# Side-chain replacements in a minibinder against a bacterial DUF4398 domain-containing protein

A helical surface that mixes aromatic and aliphatic side chains with charged ones poses a double problem. A binder must shield the nonpolar groups from water while leaving the neighbouring charges either solvated or paired. The target here, a bacterial DUF4398 domain-containing protein, presents such a surface, with phenylalanine, tyrosine and leucine lying among lysines and glutamates.

The target sequence is: MKKLTVLVSVAGALAACGPVKSTANILDAEVQIQAARTAGADKLAPFEWTAANLYLDKAREEVGYSDYQAGVDFAVKASRFANEAREKAMSVSGSSDTGERTPNP

The starting design is a helical minibinder of 89 residues: MDKEEFLRIMRFHLEAIEYFPDDYEEIARIIFEAIIKSEPEKEEKYRKLFEKALEILEKGYEEYLEEGEYDEEELMEEFEEVWEEVFGE

Co-folded model of the target and the binder:
Amino acid sequence: MKKLTVLVSVAGALAACGPVKSTANILDAEVQIQAARTAGADKLAPFEWTAANLYLDKAREEVGYSDYQAGVDFAVKASRFANEAREKAMSVSGSSDTGERTPNP
Amino acid sequence: MDKEEFLRIMRFHLEAIEYFPDDYEEIARIIFEAIIKSEPEKEEKYRKLFEKALEILEKGYEEYLEEGEYDEEELMEEFEEVWEEVFGE
Repeated sequence: MKKLTVLVSVAGALAACGPVKSTANILDAEVQIQAARTAGADKLAPFEWTAANLYLDKAREEVGYSDYQAGVDFAVKASRFANEAREKAMSVSGSSDTGERTPNP
Repeated sequence: MDKEEFLRIMRFHLEAIEYFPDDYEEIARIIFEAIIKSEPEKEEKYRKLFEKALEILEKGYEEYLEEGEYDEEELMEEFEEVWEEVFGE
């Protein structure tokens, strides 16, 4: 099989994709932070909310220094805390009697 | 905030020493003020707790600067001790 050749071509693209990966993870963190804010996490889950924003800011800073691996790592942490913030906020503000076709948290 | 949640938050702040060495103290102060704001009835006890927690974080930072790492288990035990001192378990 030519899997090694394909991997080399993909690896070449991946070596050039550090900024793309870090950008994608930062965008995901931003989306999850906005979802957490919509759930009220800035009031209802202040630790998780603050940690998420701090890791997002750190991710952006590391990307600014072209440390794209650190940018990915921090953005992933930001997303994790944002999700925890959202879940805690939804749990505290009450179970959804008003659920529609919403997924389970 | 109960003891388990406090310890989880402190573990985050120990990690912040490694990941945000120039900013770990400011990060801690921001989060601590947010917690106090969310539970203002406990402000006096929280300020005592967090003042001691900052001293422990500074200890961890100094170990990190000198040795490239800190003793997480030891520092977490210190955080638990200050919680018990302030809240009486």

All structures and binding effects described here are predicted by computation, and none is measured at the bench. Each mutant is made from the running best, initially the starting design, and is compared with it.

## F12I and D23R

Binder Phe12, in helix 1, lies against target Phe47, Ala51, Tyr55 and Phe81, whereas Asp23, in the following loop, has no steady partner. With F12I and D23R together, predicted affinity is far lower, and neither is kept. The mutant cannot be placed reliably on the target. Loss of the well-surrounded ring is a plausible cause, although the charge reversal may also contribute.

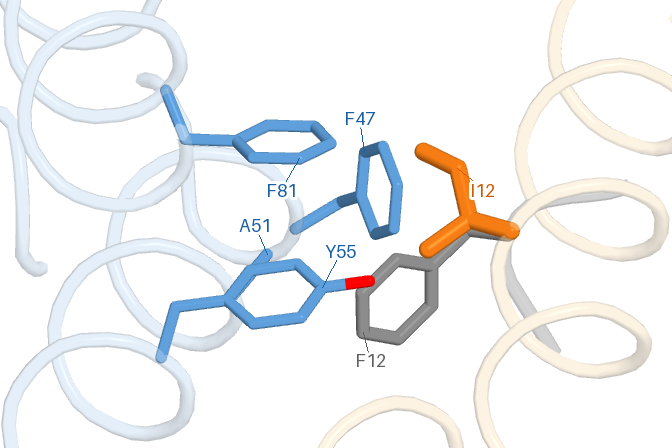
F12I laid onto the earlier design's pose, with the old side chain gray, the new one orange, and target Phe47, Ala51, Tyr55 and Phe81 blue. In every panel, a dashed line is a polar contact in that particular model; the text follows the consensus of the predictions, so the two can differ.

## A16M

A16M lengthens a helix 1 side chain that makes no consistent contact with the target. The mutant ranks about the same, so the starting design remains the running best. Met16 reaches target Tyr55, but the added contact brings no evident gain here.

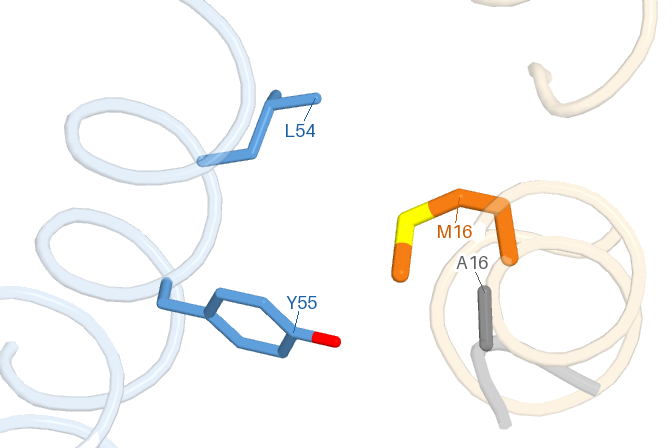
A16M beside target Leu54 and Tyr55.

## I27M

In binder helix 2, Ile27 rests on target Leu54. Its replacement by methionine is expected to enhance affinity, and this mutant becomes the running best. Met27 still meets Leu54, while binder Asp23 gains a salt bridge to target Lys58 and binder Ser38 settles against target Pro46. The flexible, unbranched side chain may let the helix and adjoining loop seat more closely.

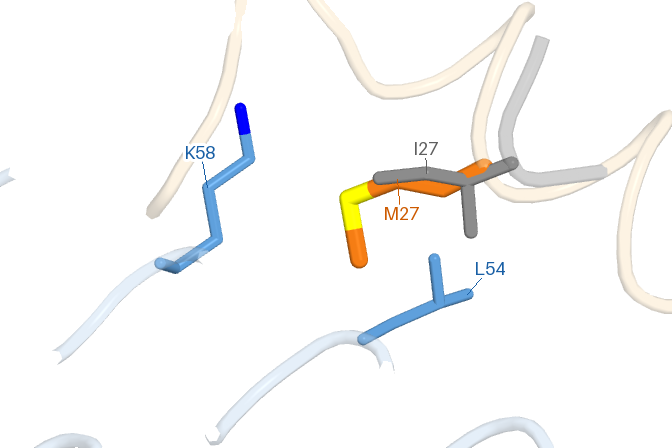
I27M with target Leu54 and Lys58.

## I9A and F12Y

I9A shortens a binder side chain that touches target Phe47, and F12Y adds a hydroxyl to the ring lying among target Phe47, Ala51, Tyr55 and Phe81. Computed binding goes down sharply, and the pair is discarded. No dependable bound arrangement emerges. Uncovering Phe47 and pushing a polar group into a largely nonpolar patch could each be costly, but their effects cannot be separated.

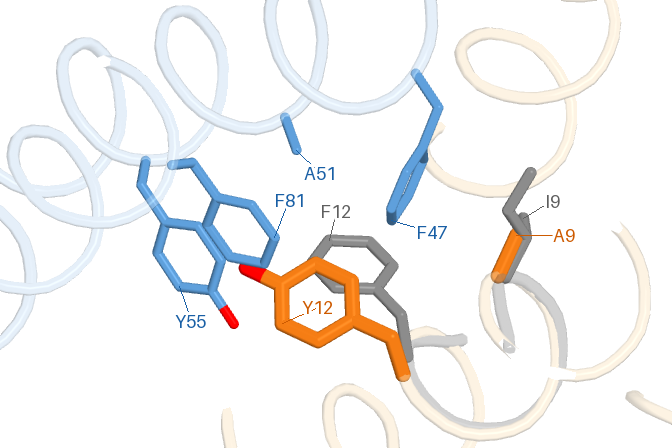
F12Y and I9A laid onto the earlier design's pose, with target Phe47, Ala51, Tyr55 and Phe81.

## I30K and L65M

Binder Ile30, in helix 2, contacts target Leu54, while binder Leu65, in helix 3, has no stable contact with the target. The mutant carrying I30K and L65M ranks higher, and both replacements join the running best. Lys30 only grazes target Thr50 and Leu54, and Met65 stays out of the interface. Lysine may suit a partly solvated rim, but the contacts neither explain the gain nor assign it to one replacement.

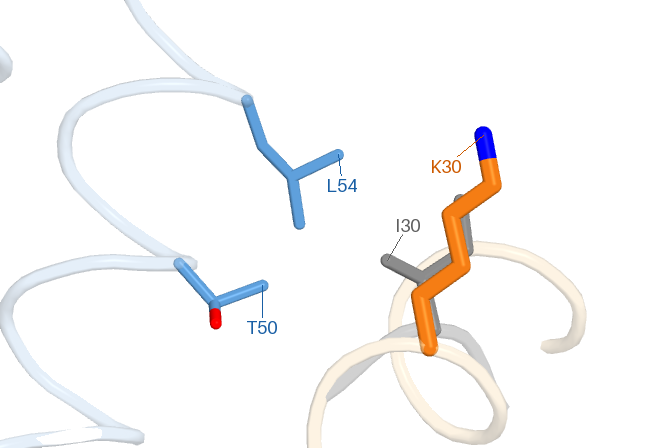
I30K near target Thr50 and Leu54.

## D23E

D23E adds a methylene to the binder loop residue that forms a salt bridge with target Lys58. Predicted affinity is much lower, so Asp23 stays. Glu23 keeps the bridge but also comes close to target Glu61. Repulsion between these carboxylates is a likely cause, suggesting that the reach of a charge matters along with its sign.

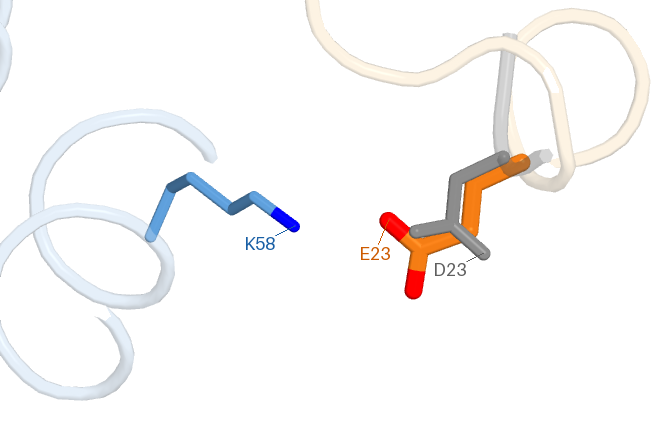
D23E and target Lys58.

## M27I

M27I restores the original isoleucine where binder Met27 lies against target Leu54. This mutant ranks lower, and methionine is retained. Ile27 also touches Leu54, but binder Asp23 loses its bridge to target Lys58, binder Phe20 leaves target Phe74, and binder Ile31 leaves Leu54. New contacts from binder Tyr19 to target Tyr55 and Lys58, the latter a backbone hydrogen bond, apparently do not compensate. The result supports the inference that methionine acts through the seating of its neighbours.

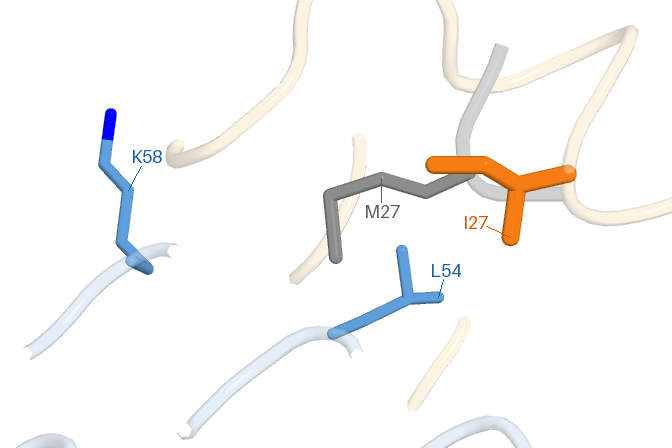
M27I with target Leu54 and Lys58.

## E5W and I9W

In helix 1, binder Glu5 pairs with target Lys88 while lying near the like charge of target Glu48, and binder Ile9 touches target Phe47. Replacing both with tryptophan is expected to reduce affinity greatly, and the running best is unchanged. The prediction yields no trustworthy complex. The indole rings may be too bulky for this end of the helix, and position 5 can no longer form a salt bridge.

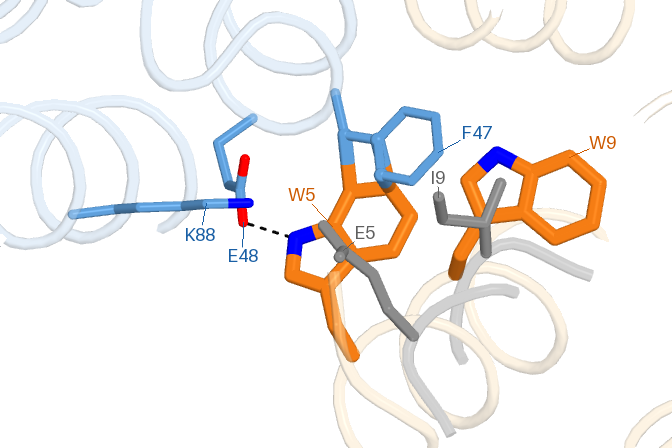
E5W and I9W with target Phe47, Glu48 and Lys88.

## A16M alongside I27M, I30K and L65M

Binder Ala16 still lacks a steady partner when A16M is made in the present running best. Computed binding goes up, and Met16 is carried forward. As before, it lies against target Tyr55, where a polarizable thioether can complement an aromatic ring. Because the same replacement is neutral in the starting design, its value seems to depend on the intervening changes, although the contact itself does not show why.

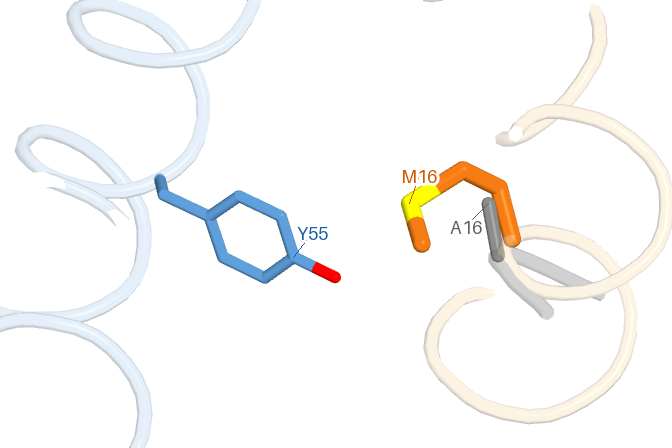
A16M beside target Tyr55.

## M27I and K30Y

This mutant combines M27I, at the contact with target Leu54, and K30Y, where the binder's lysine brushes target Thr50 and Leu54. It ranks far lower and is set aside. Ile27 keeps the leucine contact, and Tyr30 leans on Thr50.

Contacts also shift along binder helix 1 and the loop. Arg8 leaves target Phe47 and pairs with target Glu84, Phe12 loses target Phe81, and Phe20 loses target Phe74, while binder Glu15 and Tyr19 engage target Tyr55. The fall exceeds that for M27I alone, which hints at a cost from tyrosine, though the background now also includes Met16.

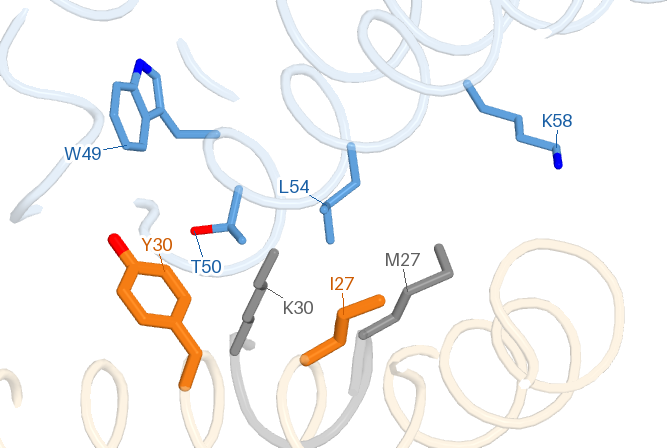
M27I and K30Y with target Trp49, Thr50, Leu54 and Lys58.

## I9W

Here I9W alone enlarges the binder side chain that rests on target Phe47. Predicted affinity is far lower, and Ile9 remains. Trp9 reaches both Pro46 and Phe47 of the target, but binder Ile31 loses its hold on target Phe47 and Leu54. The indole probably makes its own contacts at the expense of the fit of helix 2.

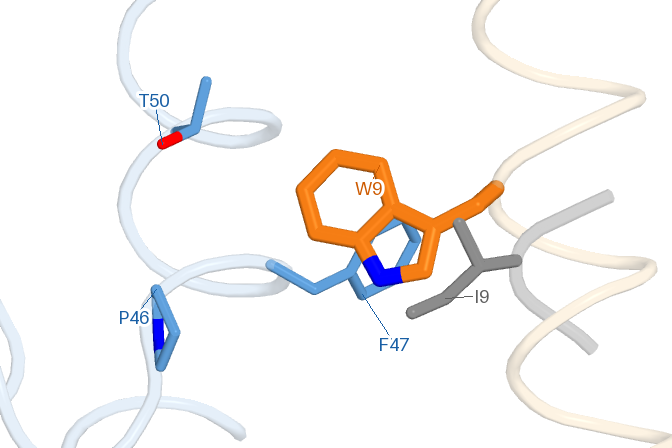
I9W among target Pro46, Phe47 and Thr50.

## R8V

Binder Arg8, in helix 1, lies along target Phe47 and forms a salt bridge with target Glu48. With R8V, computed binding goes down steeply, so arginine is kept. The mutant has no well-defined position on the target. Valine lacks both the charge and the reach of arginine and is less favourable in a helix, and any of these differences could contribute.

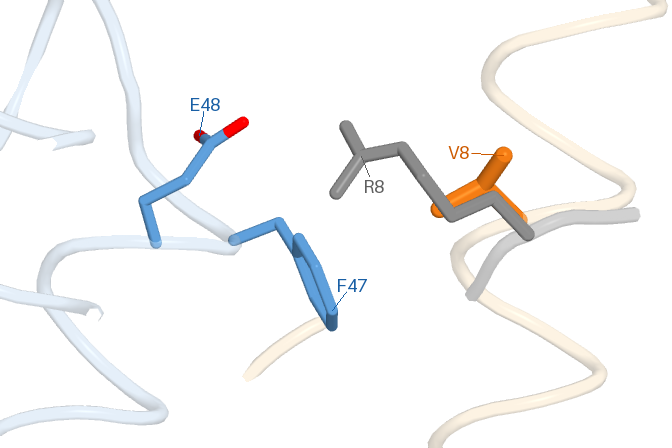
R8V with target Phe47 and Glu48.

## I31N

I31N puts a polar amide in helix 2, where binder Ile31 fits against target Phe47, Thr50 and Leu54. The replacement is expected to reduce affinity substantially and is not adopted. Asn31 still meets Phe47 and Thr50 but no longer Leu54. An amide in this mostly nonpolar setting probably gives up water without adequate hydrogen bonds in return.

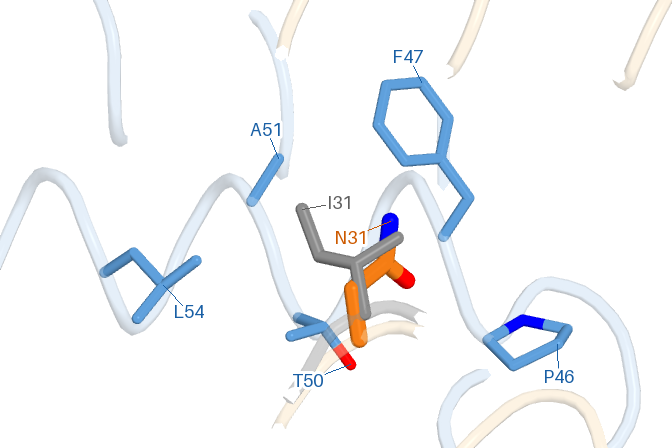
I31N with target Pro46, Phe47, Thr50, Ala51 and Leu54.

## Y19Q

Binder Tyr19, at the end of helix 1, makes only glancing contact with target Tyr55. After Y19Q, predicted affinity is higher, and the mutant becomes the running best. Gln19 lies against Tyr55 and forms hydrogen bonds with both it and target Lys77. The flexible amide appears to reach polar partners that the rigid phenol leaves unused.

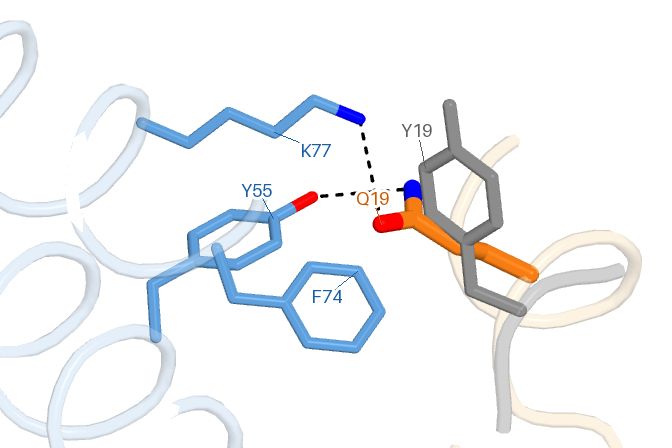
Y19Q near target Tyr55, Phe74 and Lys77.

## I31L

Binder Ile31 now touches target Phe47, Thr50, Ala51 and Leu54, and I31L moves its branch point without changing its size. The mutant ranks much lower, leaving isoleucine in place. Leu31 retains Phe47 and Thr50 but loses Ala51 and Leu54. Since asparagine also loses Leu54, the position seems to need the shape of isoleucine, with hydrophobicity alone being insufficient.

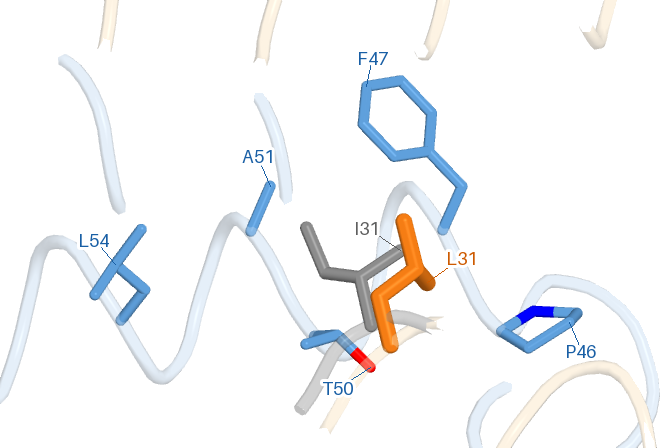
I31L with target Pro46, Phe47, Thr50, Ala51 and Leu54.

## E5D and M27E

E5D shortens the binder acid that bridges to target Lys88 near target Glu48, and M27E introduces a charge where methionine covers target Leu54. Computed binding goes down markedly, and neither replacement is kept. Asp5 scarcely reaches Lys88, while Glu27 remains against Leu54. Binder Met16 shifts from target Tyr55 to Leu54, binder Ile31 loses Leu54, and binder Arg8 approaches the like charge of Lys88. Both the lost salt bridge and a carboxylate on a nonpolar surface are plausible costs.

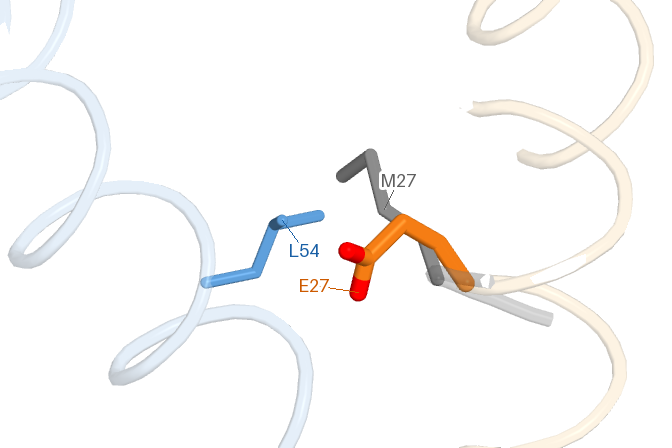
M27E beside target Leu54.

## F20N

In the binder loop, Phe20 spans target Tyr55, Lys58 and Phe74. Predicted affinity is lower with F20N, and phenylalanine stays. Asn20 only skims Lys58 and Phe74, and binder Gln19 loses its hydrogen bond to Tyr55, although binder Lys30 and Ala34 gain contacts with target Leu54 and Thr50, respectively. The ring probably both covers this surface and helps to position its neighbour.

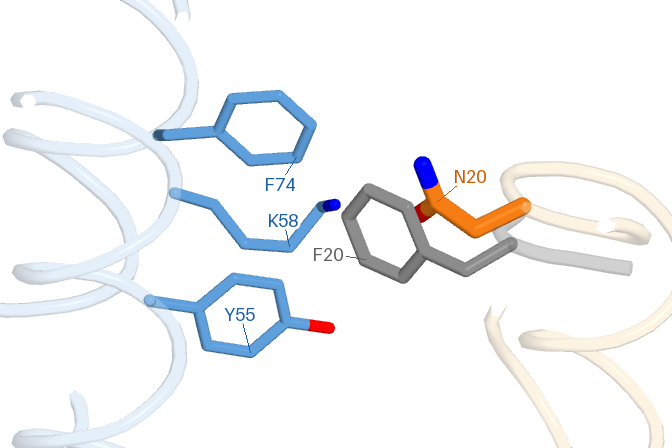
F20N with target Tyr55, Lys58 and Phe74.

## A34Y

A34Y places a large ring in helix 2, where binder Ala34 lightly touches target Pro46 and Thr50. This mutant ranks far lower and is dropped. Tyr34 makes no firmer contact with either residue, while binder Ile35 and Ser38 both come away from Pro46. The added bulk may hold the end of the helix off the target.

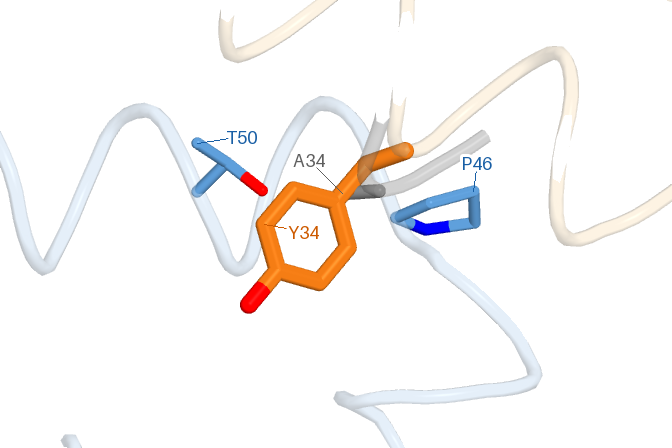
A34Y near target Pro46 and Thr50.

## A34I

A34I puts a branched aliphatic group in place of the same binder alanine, just within reach of target Pro46 and Thr50. It is expected to reduce affinity strongly, so Ala34 is retained. Ile34 does press on Thr50, yet binder Ile35 and Ser38 again lose Pro46. That chemically different side chains cause the same loss suggests that small size is what matters here.

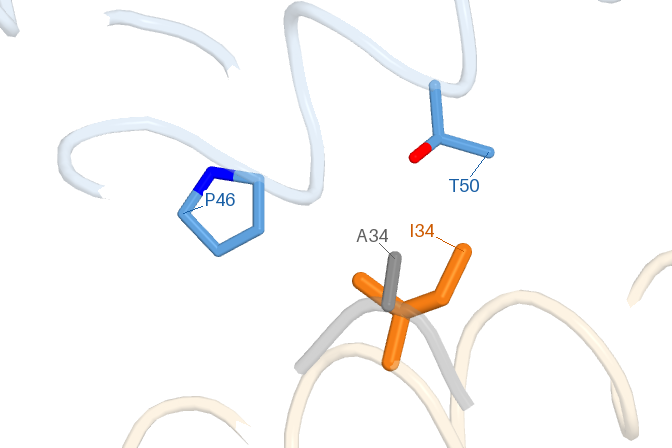
A34I near target Pro46 and Thr50.

## A16M, Y19Q, I27M, I30K and L65M together

The best design overall is the running best established by Y19Q, which also carries A16M, I27M, I30K and L65M. It ranks far higher than the starting design, and its interface is predicted with confidence.

Its sequence is: MDKEEFLRIMRFHLEMIEQFPDDYEEMARKIFEAIIKSEPEKEEKYRKLFEKALEILEKGYEEYMEEGEYDEEELMEEFEEVWEEVFGE

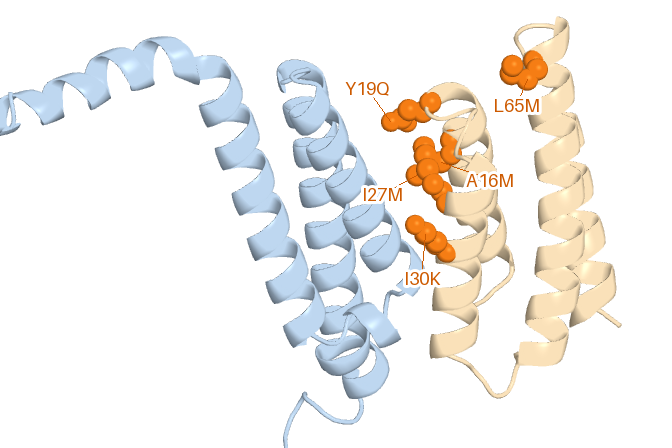
The whole final complex, with the target pale blue, the binder pale orange, and side chains that differ from the start as orange spheres.

## What the target asks of a binder

The predictions favour a nonpolar centre of closely matched shape. Binder Ile9 and Phe12 cover target Phe47, with the ring extending to target Tyr55 and Phe81, although Phe12 is only ever replaced alongside another residue. Binder Ile31 spans target Phe47 to Leu54, and neither leucine nor asparagine substitutes for it. On the binder, position 27 favours flexible methionine against target Leu54, and position 34 favours alanine, apparently so that Ile35 and Ser38 can reach target Pro46.

Around target Tyr55, the favoured binder residues are methionine at 16, a hydrogen-bonding glutamine at 19 and an aromatic ring at 20. At the edges, binder Asp23 pairs with target Lys58 and binder Glu5 with target Lys88. Arginine is strongly preferred to valine at binder position 8, though it is not among the final design's steady contacts. Binder Lys30 and Met65 are supported only as a pair.

The predictions disfavour added bulk at binder positions 9 and 34, small polar residues at 20 and 31, a longer acid at 23, and probably a charge at 27. They favour side chains that fit their own site while leaving both helices seated on the target.